The binder covered a surface made mostly of β-strands on a bacterial DUF2283 domain-containing protein. Acidic side chains and lysines lay there among small hydrophobic patches, beside a strand whose backbone was open to hydrogen bonding.

Target sequence: MKLKYFPDTDTLHITLSDGKVIETKDLNENILIDLDKDGKVISMTIEHARQKDKSLDVSYQTISSSSI

The starting binder was an antibody Fv: VH: EVQLLESGGGLVQPGGSLRLSCAASGFTLSSYKMSWVRQAPGKGLEWVSSIRVAIGETYYADSVKGRFTISRDNSKNTLYLQMNSLRAEDTAVYYCARLVRFSISTGRPTEVWGQGTTVTVSS VL: QAVLTQPASLSASPGASASLTCTLRSGINVGDYYIYWYQQKPGSPPQYLLRYFSDSRKQQGSGVPSRFSGSKDASANAGILLISGLQSEDEADYYCMIRDDGRSVFGGGTKLTVL

Here is the predicted structure of the unmutated complex.
């Protein structure tokens, strides 16, 4: 999974797989999804990615199941 | 009120250069994939180049790759096509287009074409 | 070898139906693509008509009459534009198009004559 942020357009592009894109759809006014022939999501483009007042903040966490 | 207006066409000698412009109004270019499509006199449509404006990702037809460069100026809401090493076979009407994209929320495909600008490559 | 092949011309009578074909080259499968259809009248830019992937995945352009419809012939590896109830204003050039990984490819076009 690759993330690219484009400051000039405030856009976050997320690549989820390496398939061939045959269709791009608007999910809403800020989110595009790129789909393969089977409807699998290849990538997403999220516009207006910054929240109101600050730089882009991106983090991830792996949520572990509890162990004894 | 969504419009595209091409300009910059003209007569040029083989090997010359020309820059086409496409001014967009009624929408923001940065939200769209924009394309150049050409049509030689009496011939069919040929896709030339596209750009996903928000991420700057560009695509070219094999016939123009290495000679043409698609670009944009988001502050002017304007798309460009820089054409170098022009050949007689590049003679065409060049359209700027926002090709159709389906929206899940509205279900209505929208597409916008300009009226075209004519490029003639002749000695 | 052309990616999309269309017959150069087709004639049909007013009130009849016209079936315009768009054949994909060997090595690519019509079942994997949306087939986009465009109409172009002299002196005007092209106009989007519709696209067809399957009966459940298809979209008509705004203001395009329902007598324009899309389908596919898998055995011929072809997309089909059907125009029923032909009218004189349907006389135009018709292009198919596919999108493939950021590229767009048009067919050579079919001139439809209504006579």
């Amino acid at each position: 999974m690759k993330l690219k942020y484009f400051p000039d357009t405030d856009t976050l592009h997320i690549t989820l797989s390496d398939g061939k894109v045959i269709e791009t759809k608007d999910l809403n006014e800020n989110i595009l999804i790129d789909l393969d022939k089977d409807g699998k999501v290849i990538s997403m483009t999220i516009e207006h990615a910054r929240q109101k007042d600050k730089s882009l903040d991106v983090s991830y966490q792996t949520i572990s199941s509890s162990s004894i | 009120e969504v419009q595209l207006l091409e300009s910059g066409g003209g007569l040029v000698q083989p090997g010359g250069s020309l820059r086409l412009s496409c001014a967009a109004s009624g929408f923001t270019l940065s939200s769209y994939k924009m394309s150049w499509v050409r049509q030689a006199p009496g011939k069919g449509l040929e896709w030339v180049s596209s750009i996903r404006v928000a991420i700057g990702e560009t695509y070219y037809a094999d016939s123009v790759k290495g000679r043409f460069t698609i670009s944009r100026d988001n502050s002017k809401n304007t798309l460009y096509l820089q054409m170098n090493s022009l050949r007689a076979e590049d003679t065409a009407v060049y359209y700027c287009a926002r090709l159709v994209r389906f929206s899940i929320s509205t279900g209505r495909p929208t597409e916008v074409w300009g009226q075209g600008t004519t490029v003639t490559v002749s000695s | 070898q052309a990616v999309l092949t269309q017959p150069a011309s087709l004639s049909a009578s007013p009130g009849a139906s016209a079936s315009l074909t768009c054949t994909l080259r060997s090595g690519i499968n019509v079942g994997d693509y949306y087939i986009y259809w465009y109409q172009q009248k002299p002196g005007s830019p092209p106009q989007y008509l519709l696209r067809y992937f399957s009966d459940s995945r298809k979209q008509q352009g705004s203001g395009v009459p329902s007598r324009f419809s899309g389908s596919k012939d898998a055995s011929a590896n072809a997309g089909i534009l059907l125009i029923s109830g032909l009218q004189s204003e349907d006389e135009a050039d018709y292009y198919c198009m596919i999108r493939d990984d950021g590229r767009s490819v048009f067919g050579g076009g079919t001139k439809l004559t209504v006579l």

All structures here were computed, not measured, so every effect on binding is a prediction. Numbering runs sequentially along each chain, without an antibody scheme, and binder residues are marked heavy or light.

In the starting model, heavy CDR-H3 ran along target Thr24 to Leu27 and paired its backbone with that of target Asp26. CDR-H1 reached target Glu47, while CDR-H2 covered target Phe6, Thr9, Thr11, His13, Asp34 and Thr45. The light chain met target Lys20 to Glu23 and Lys37. Each mutant was made from the best design so far, called the parent, and compared with it.

## Heavy Ser30Asp and light Tyr34Arg

Heavy Ser30Asp in CDR-H1 and light Tyr34Arg in CDR-L1 were together predicted to be strongly deleterious. The serine had grazed target Thr9 and Glu47, and the tyrosine had rested against target Ile22 and Glu23. The mutant could not be placed reliably, so its contacts were unknown. An acid near target Glu47 or poorer packing on target Ile22 may have been responsible. The starting design remained the parent.

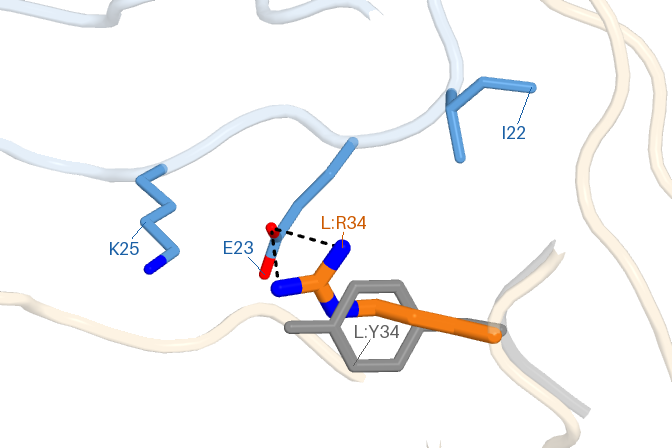
Light Tyr34Arg beside target Ile22, Glu23 and Lys25, with the old side chain gray, the new one orange and target residues blue. In every panel, a dashed line is a polar contact in that particular model; a bond that most other predictions lack is treated as absent in the text.

## Heavy Ala54Tyr

With heavy Ala54Tyr in CDR-H2, the mutant ranked far lower. The alanine had packed against target Thr11 and hydrogen-bonded through its backbone to target Thr9. No dependable binding arrangement emerged with tyrosine, leaving the drop unexplained by contacts. The parent was retained.

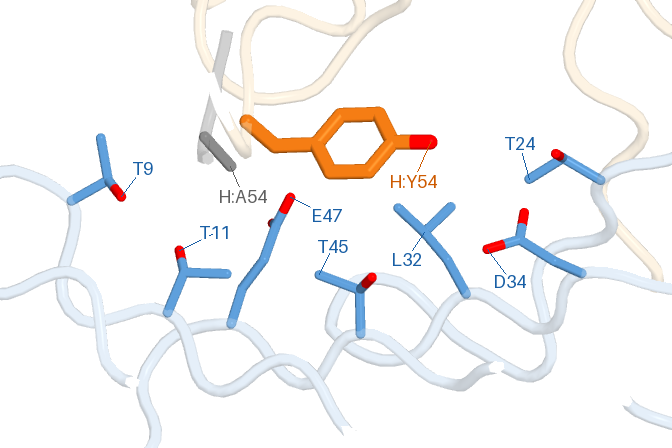
Heavy Ala54Tyr with target residues including Thr9, Thr11 and Glu47.

## Heavy Tyr32Arg

Heavy Tyr32Arg, in CDR-H1, was predicted to be beneficial. The tyrosine had made no lasting contact, whereas the arginine just reached target Glu29 and Glu47. Light Arg51 gained packing against target Glu23, and heavy Arg101 lost its packing against target Thr24, Asp26 and Leu32. A positive charge plausibly suited this acidic patch, although such light contacts were thin evidence. This mutant became the parent.

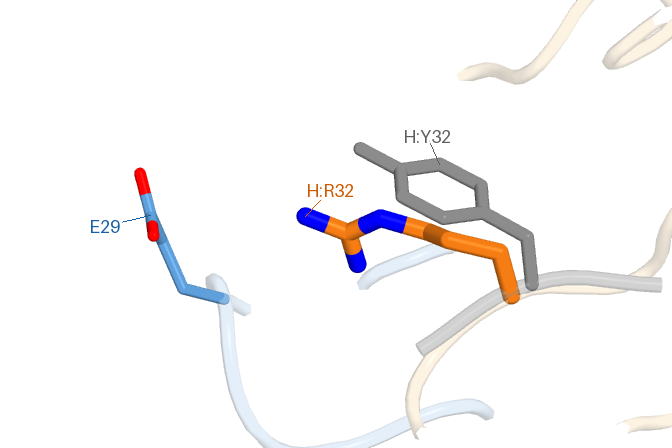
Heavy Tyr32Arg near target Glu29.

## Light Arg57Thr and Arg99Phe

The mutant carrying light Arg57Thr in CDR-L2 and light Arg99Phe in CDR-L3 was expected to be a weaker binder. Light Arg57 had formed a salt bridge with target Glu23 and a hydrogen bond to the backbone of target Lys37, and threonine kept neither. Light position 99 only brushed target Ile22 with either side chain. Light Phe53 also lost its packing on target Ile22, though light Tyr34 gained a hydrogen bond to target Glu23. Losing light Arg57 seemed the likelier cause, but it was not tested alone. Neither edit was kept.

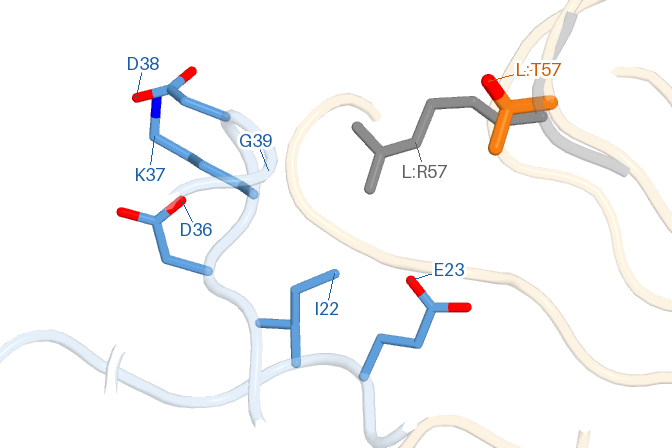
Light Arg57Thr with target Ile22, Glu23 and the loop from Asp36 to Gly39.

## Heavy Ser105Met

The prediction for heavy Ser105Met in CDR-H3 was neutral. Serine had skimmed target Asp26, Leu27 and Asn28, and the longer methionine settled against that asparagine. A nonpolar chain on a polar loop residue probably offered little, and the parent stayed.

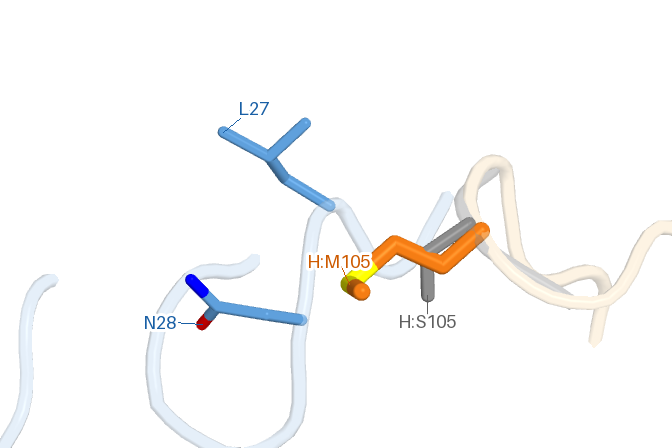
Heavy Ser105Met beside target Leu27 and Asn28.

## Light Asp32Asn

Light Asp32Asn, in CDR-L1, was predicted to be tolerated, with no clear gain. The acid and the similarly shaped amide both lay against target Lys37, suggesting that this contact did not depend on a negative charge. The edit was not carried forward.

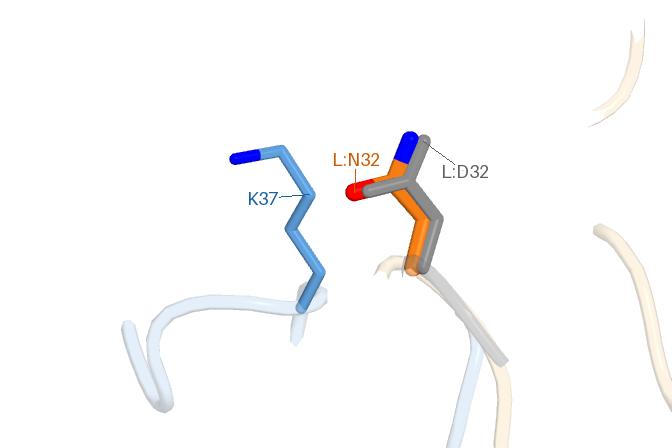
Light Asp32Asn next to target Lys37.

## Heavy Phe102Lys and Ile104Tyr

Heavy Phe102Lys and Ile104Tyr, both in CDR-H3, made the mutant much less likely to bind, by the model. Both original residues had formed backbone-to-backbone hydrogen bonds with target Asp26, and the isoleucine had packed against target Lys25 and Leu27. The lysine's backbone still bonded to target Asp26, but the tyrosine lay against target Asp26, Asn28 and Glu29, hydrogen-bonding to the target backbone without the former pairing. New light-chain hydrogen bonds to target Glu23 and Asp36 did not compensate. Disturbed strand pairing was a plausible cause, though neither edit could be singled out. Both were dropped.

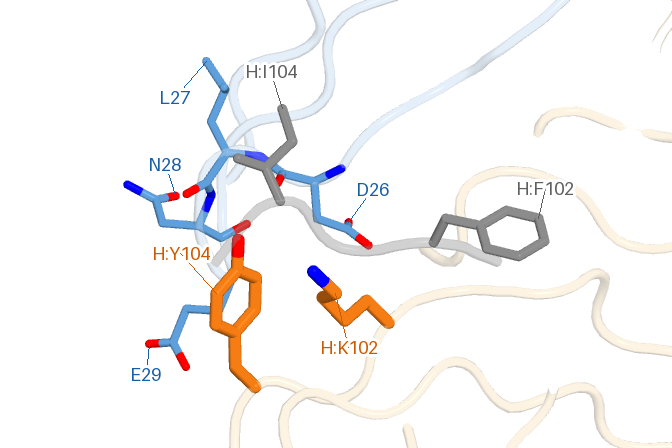
Heavy Phe102Lys and Ile104Tyr by target Asp26 to Glu29, with the old binder laid onto the new pose.

## Heavy Arg52Tyr and Ile104Pro

Combining heavy Arg52Tyr in CDR-H2 with heavy Ile104Pro in CDR-H3 was predicted to be severely damaging. The arginine had made a salt bridge with target Asp34 and a hydrogen bond to target Thr45, while the isoleucine had paired with the backbone of target Asp26. The mutant gave no trustworthy pose. Tyrosine lacks the positive charge and proline lacks a backbone NH, so either edit could have removed an anchor. The parent was unchanged.

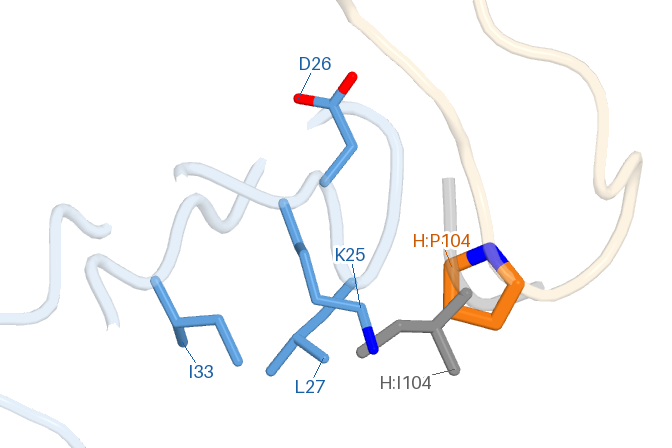
Heavy Ile104Pro with target Lys25, Asp26, Leu27 and Ile33.

## Heavy Ser105Arg

The heavy Ser105Arg mutant ranked about level with the parent. Serine's faint contacts with target Asp26 to Asn28 gave way to an equally faint one with target Leu27. Together with the methionine result, this suggested a permissive position at the interface rim. Serine was retained.

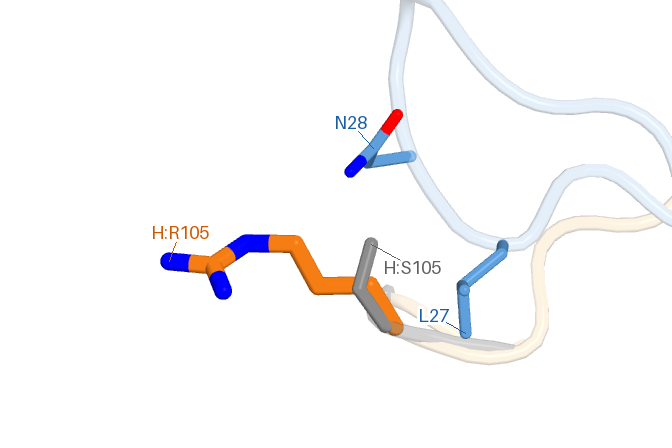
Heavy Ser105Arg near target Leu27 and Asn28.

## Heavy Ser31Asp and light Phe53Ile

A weaker binder was expected from heavy Ser31Asp in CDR-H1 with light Phe53Ile in CDR-L2. Like the serine, the aspartate sat against target Glu47, but it brought negative charges together. The phenylalanine had covered target Ile22 and Lys37, whereas the smaller isoleucine only grazed the lysine. Repulsion, lost packing or both could account for the result, and neither edit was kept.

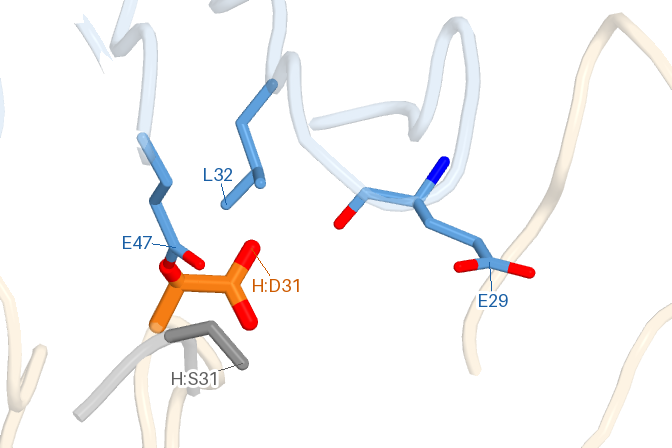
Heavy Ser31Asp with target Glu29, Leu32 and Glu47.

## Heavy Ser103Glu

Heavy Ser103Glu, in CDR-H3, was predicted to be deleterious. Both side chains made only marginal contact with target Asp26, and heavy Ile104 even gained packing there, so the contacts did not explain the outcome. An added acid near that aspartate may have been unfavorable. The edit was discarded.

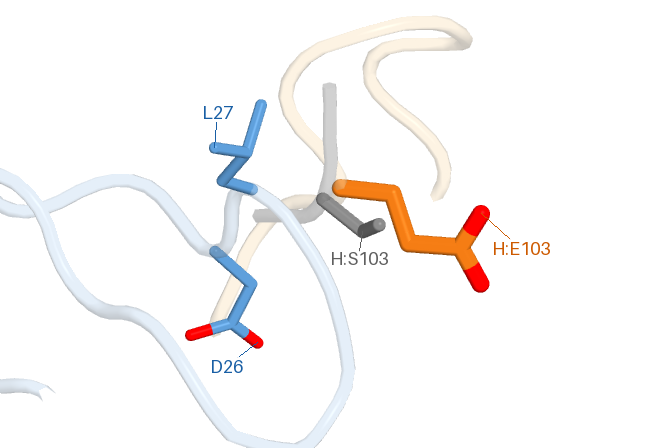
Heavy Ser103Glu beside target Asp26 and Leu27.

## Light Tyr33Trp and Tyr34Ile

Light Tyr33Trp and Tyr34Ile in CDR-L1 left the mutant about as likely to bind as the parent, by the model. Tryptophan kept the packing on target Ile22 and extended it to target Lys20. Isoleucine lay against target Ile22 and Glu23, as tyrosine had, and light Arg57 gained a hydrogen bond to the backbone of target Asp36. In this pairing, nonpolar bulk without a ring appeared sufficient at light position 34. The parent stayed.

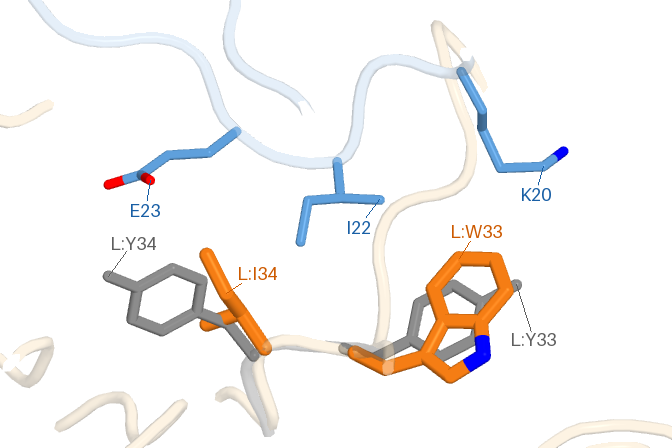
Light Tyr33Trp and Tyr34Ile with target Lys20, Ile22 and Glu23.

## Heavy Ala54Tyr and Glu57Tyr

Heavy Ala54Tyr together with heavy Glu57Tyr, both in CDR-H2, was predicted to be advantageous. Heavy Tyr54 kept the backbone hydrogen bond to target Thr9 and packed against target Thr9 and Glu47 in place of Thr11. Heavy Tyr57 rested on target His13, where glutamate had made no stable contact. Heavy Ser31 gained contacts with target Thr45 and Glu47, as did heavy Ile55 with target Thr11.

Heavy Ala54Tyr alone had ranked far lower in the starting design, so its effect apparently depended on context. Heavy Tyr57, the inherited heavy Arg32 or both may have made the difference. This mutant became the parent.

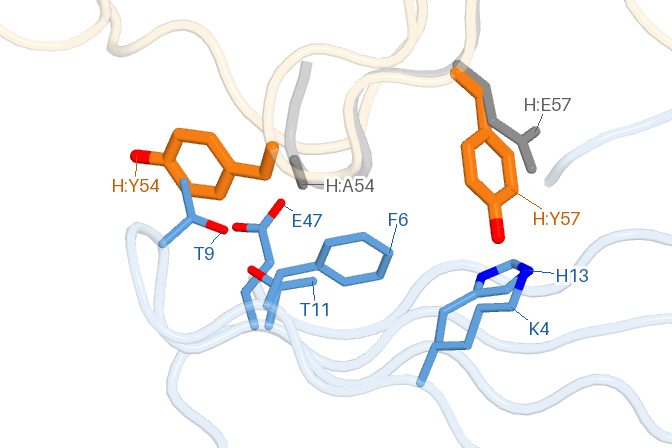
Heavy Ala54Tyr and Glu57Tyr with target residues including Thr9, Thr11, His13 and Glu47.

## Heavy Ser31Tyr and Tyr54Gln

The mutant with heavy Ser31Tyr and Tyr54Gln ranked lower. Tyrosine at heavy position 31 reached target Glu29 but gave up serine's hydrogen bonds to target Glu47 and its packing on target Thr45. The glutamine added hydrogen bonds to target Thr9, Thr11 and Glu47, yet heavy Ile55 lost its packing on target Thr11 and heavy Tyr57 on target His13. The new polar contacts may not have repaid a poorer fit nearby. Both edits were dropped.

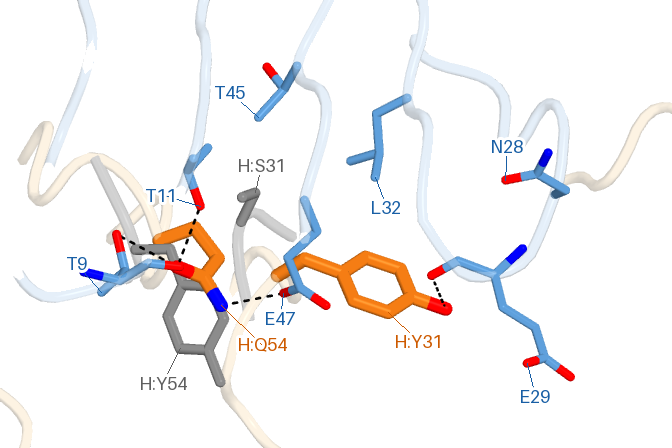
Heavy Ser31Tyr and Tyr54Gln with target residues including Thr9, Thr11, Glu29, Thr45 and Glu47.

## Heavy Ile104Trp and light Asp100Glu

Heavy Ile104Trp in CDR-H3 with light Asp100Glu in CDR-L3 was expected to give a stronger binder. Tryptophan preserved the backbone pairing with target Asp26 and the packing on target Lys25 and Leu27, and spread onto target Asp26, Ile33 and Leu35. The glutamate kept aspartate's salt bridge and packing with target Lys20. Heavy Phe102 gained packing on target Lys25, while light Tyr33 lost contacts with target Lys20 and Ile22. Wider hydrophobic coverage was a plausible explanation, although the edits were not separated. Both were carried forward.

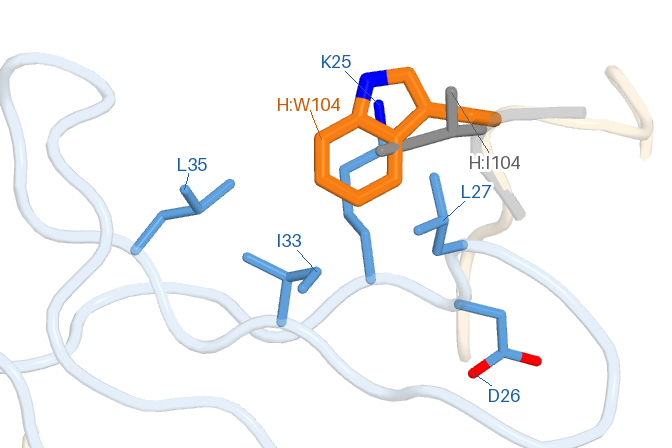
Heavy Ile104Trp with target Lys25, Asp26, Leu27, Ile33 and Leu35.

## The resulting design and the target's preferences

The best design carried heavy Tyr32Arg, Ala54Tyr, Glu57Tyr and Ile104Trp, plus light Asp100Glu. It ranked far higher than the start, and its interface was predicted with confidence.

Final sequence: VH: EVQLLESGGGLVQPGGSLRLSCAASGFTLSSRKMSWVRQAPGKGLEWVSSIRVYIGYTYYADSVKGRFTISRDNSKNTLYLQMNSLRAEDTAVYYCARLVRFSWSTGRPTEVWGQGTTVTVSS VL: QAVLTQPASLSASPGASASLTCTLRSGINVGDYYIYWYQQKPGSPPQYLLRYFSDSRKQQGSGVPSRFSGSKDASANAGILLISGLQSEDEADYYCMIREDGRSVFGGGTKLTVL

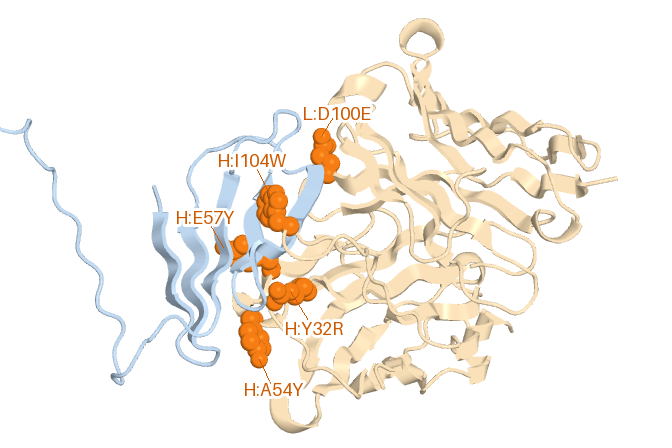
The whole final complex, with the target pale blue, the binder pale orange and side chains that differ from the start as orange spheres.

The predictions favored a binder that paired the backbone of heavy positions 102 and 104 with target Asp26, with tryptophan at heavy 104 covering target Leu27, Ile33 and Leu35. Around this, they favored arginines facing the target's acids. In the final model, heavy Arg32 formed salt bridges with target Asp26 and Glu47, heavy Arg101 with target Asp26, heavy Arg52 with target Asp34, and light Arg51 and Arg57 with target Glu23. An acid at light 100 complemented target Lys20.

The preferred packing came from heavy Tyr54, Ile55 and Tyr57 together over target Phe6, Thr9, Thr11 and His13, a small serine at heavy 31 against target Glu47, and light Phe53 with a largely nonpolar residue at light 34 over target Ile22. Heavy 105 and light 32 tolerated the changes tried.

The predictions argued against adding an acid at heavy 103. With less certainty, because those edits came in pairs, they also argued against acids at heavy 30 or 31, a bulky ring at heavy 31, arginine at light 34, removing salt-bridging arginines, and disturbing the backbone pairing of CDR-H3.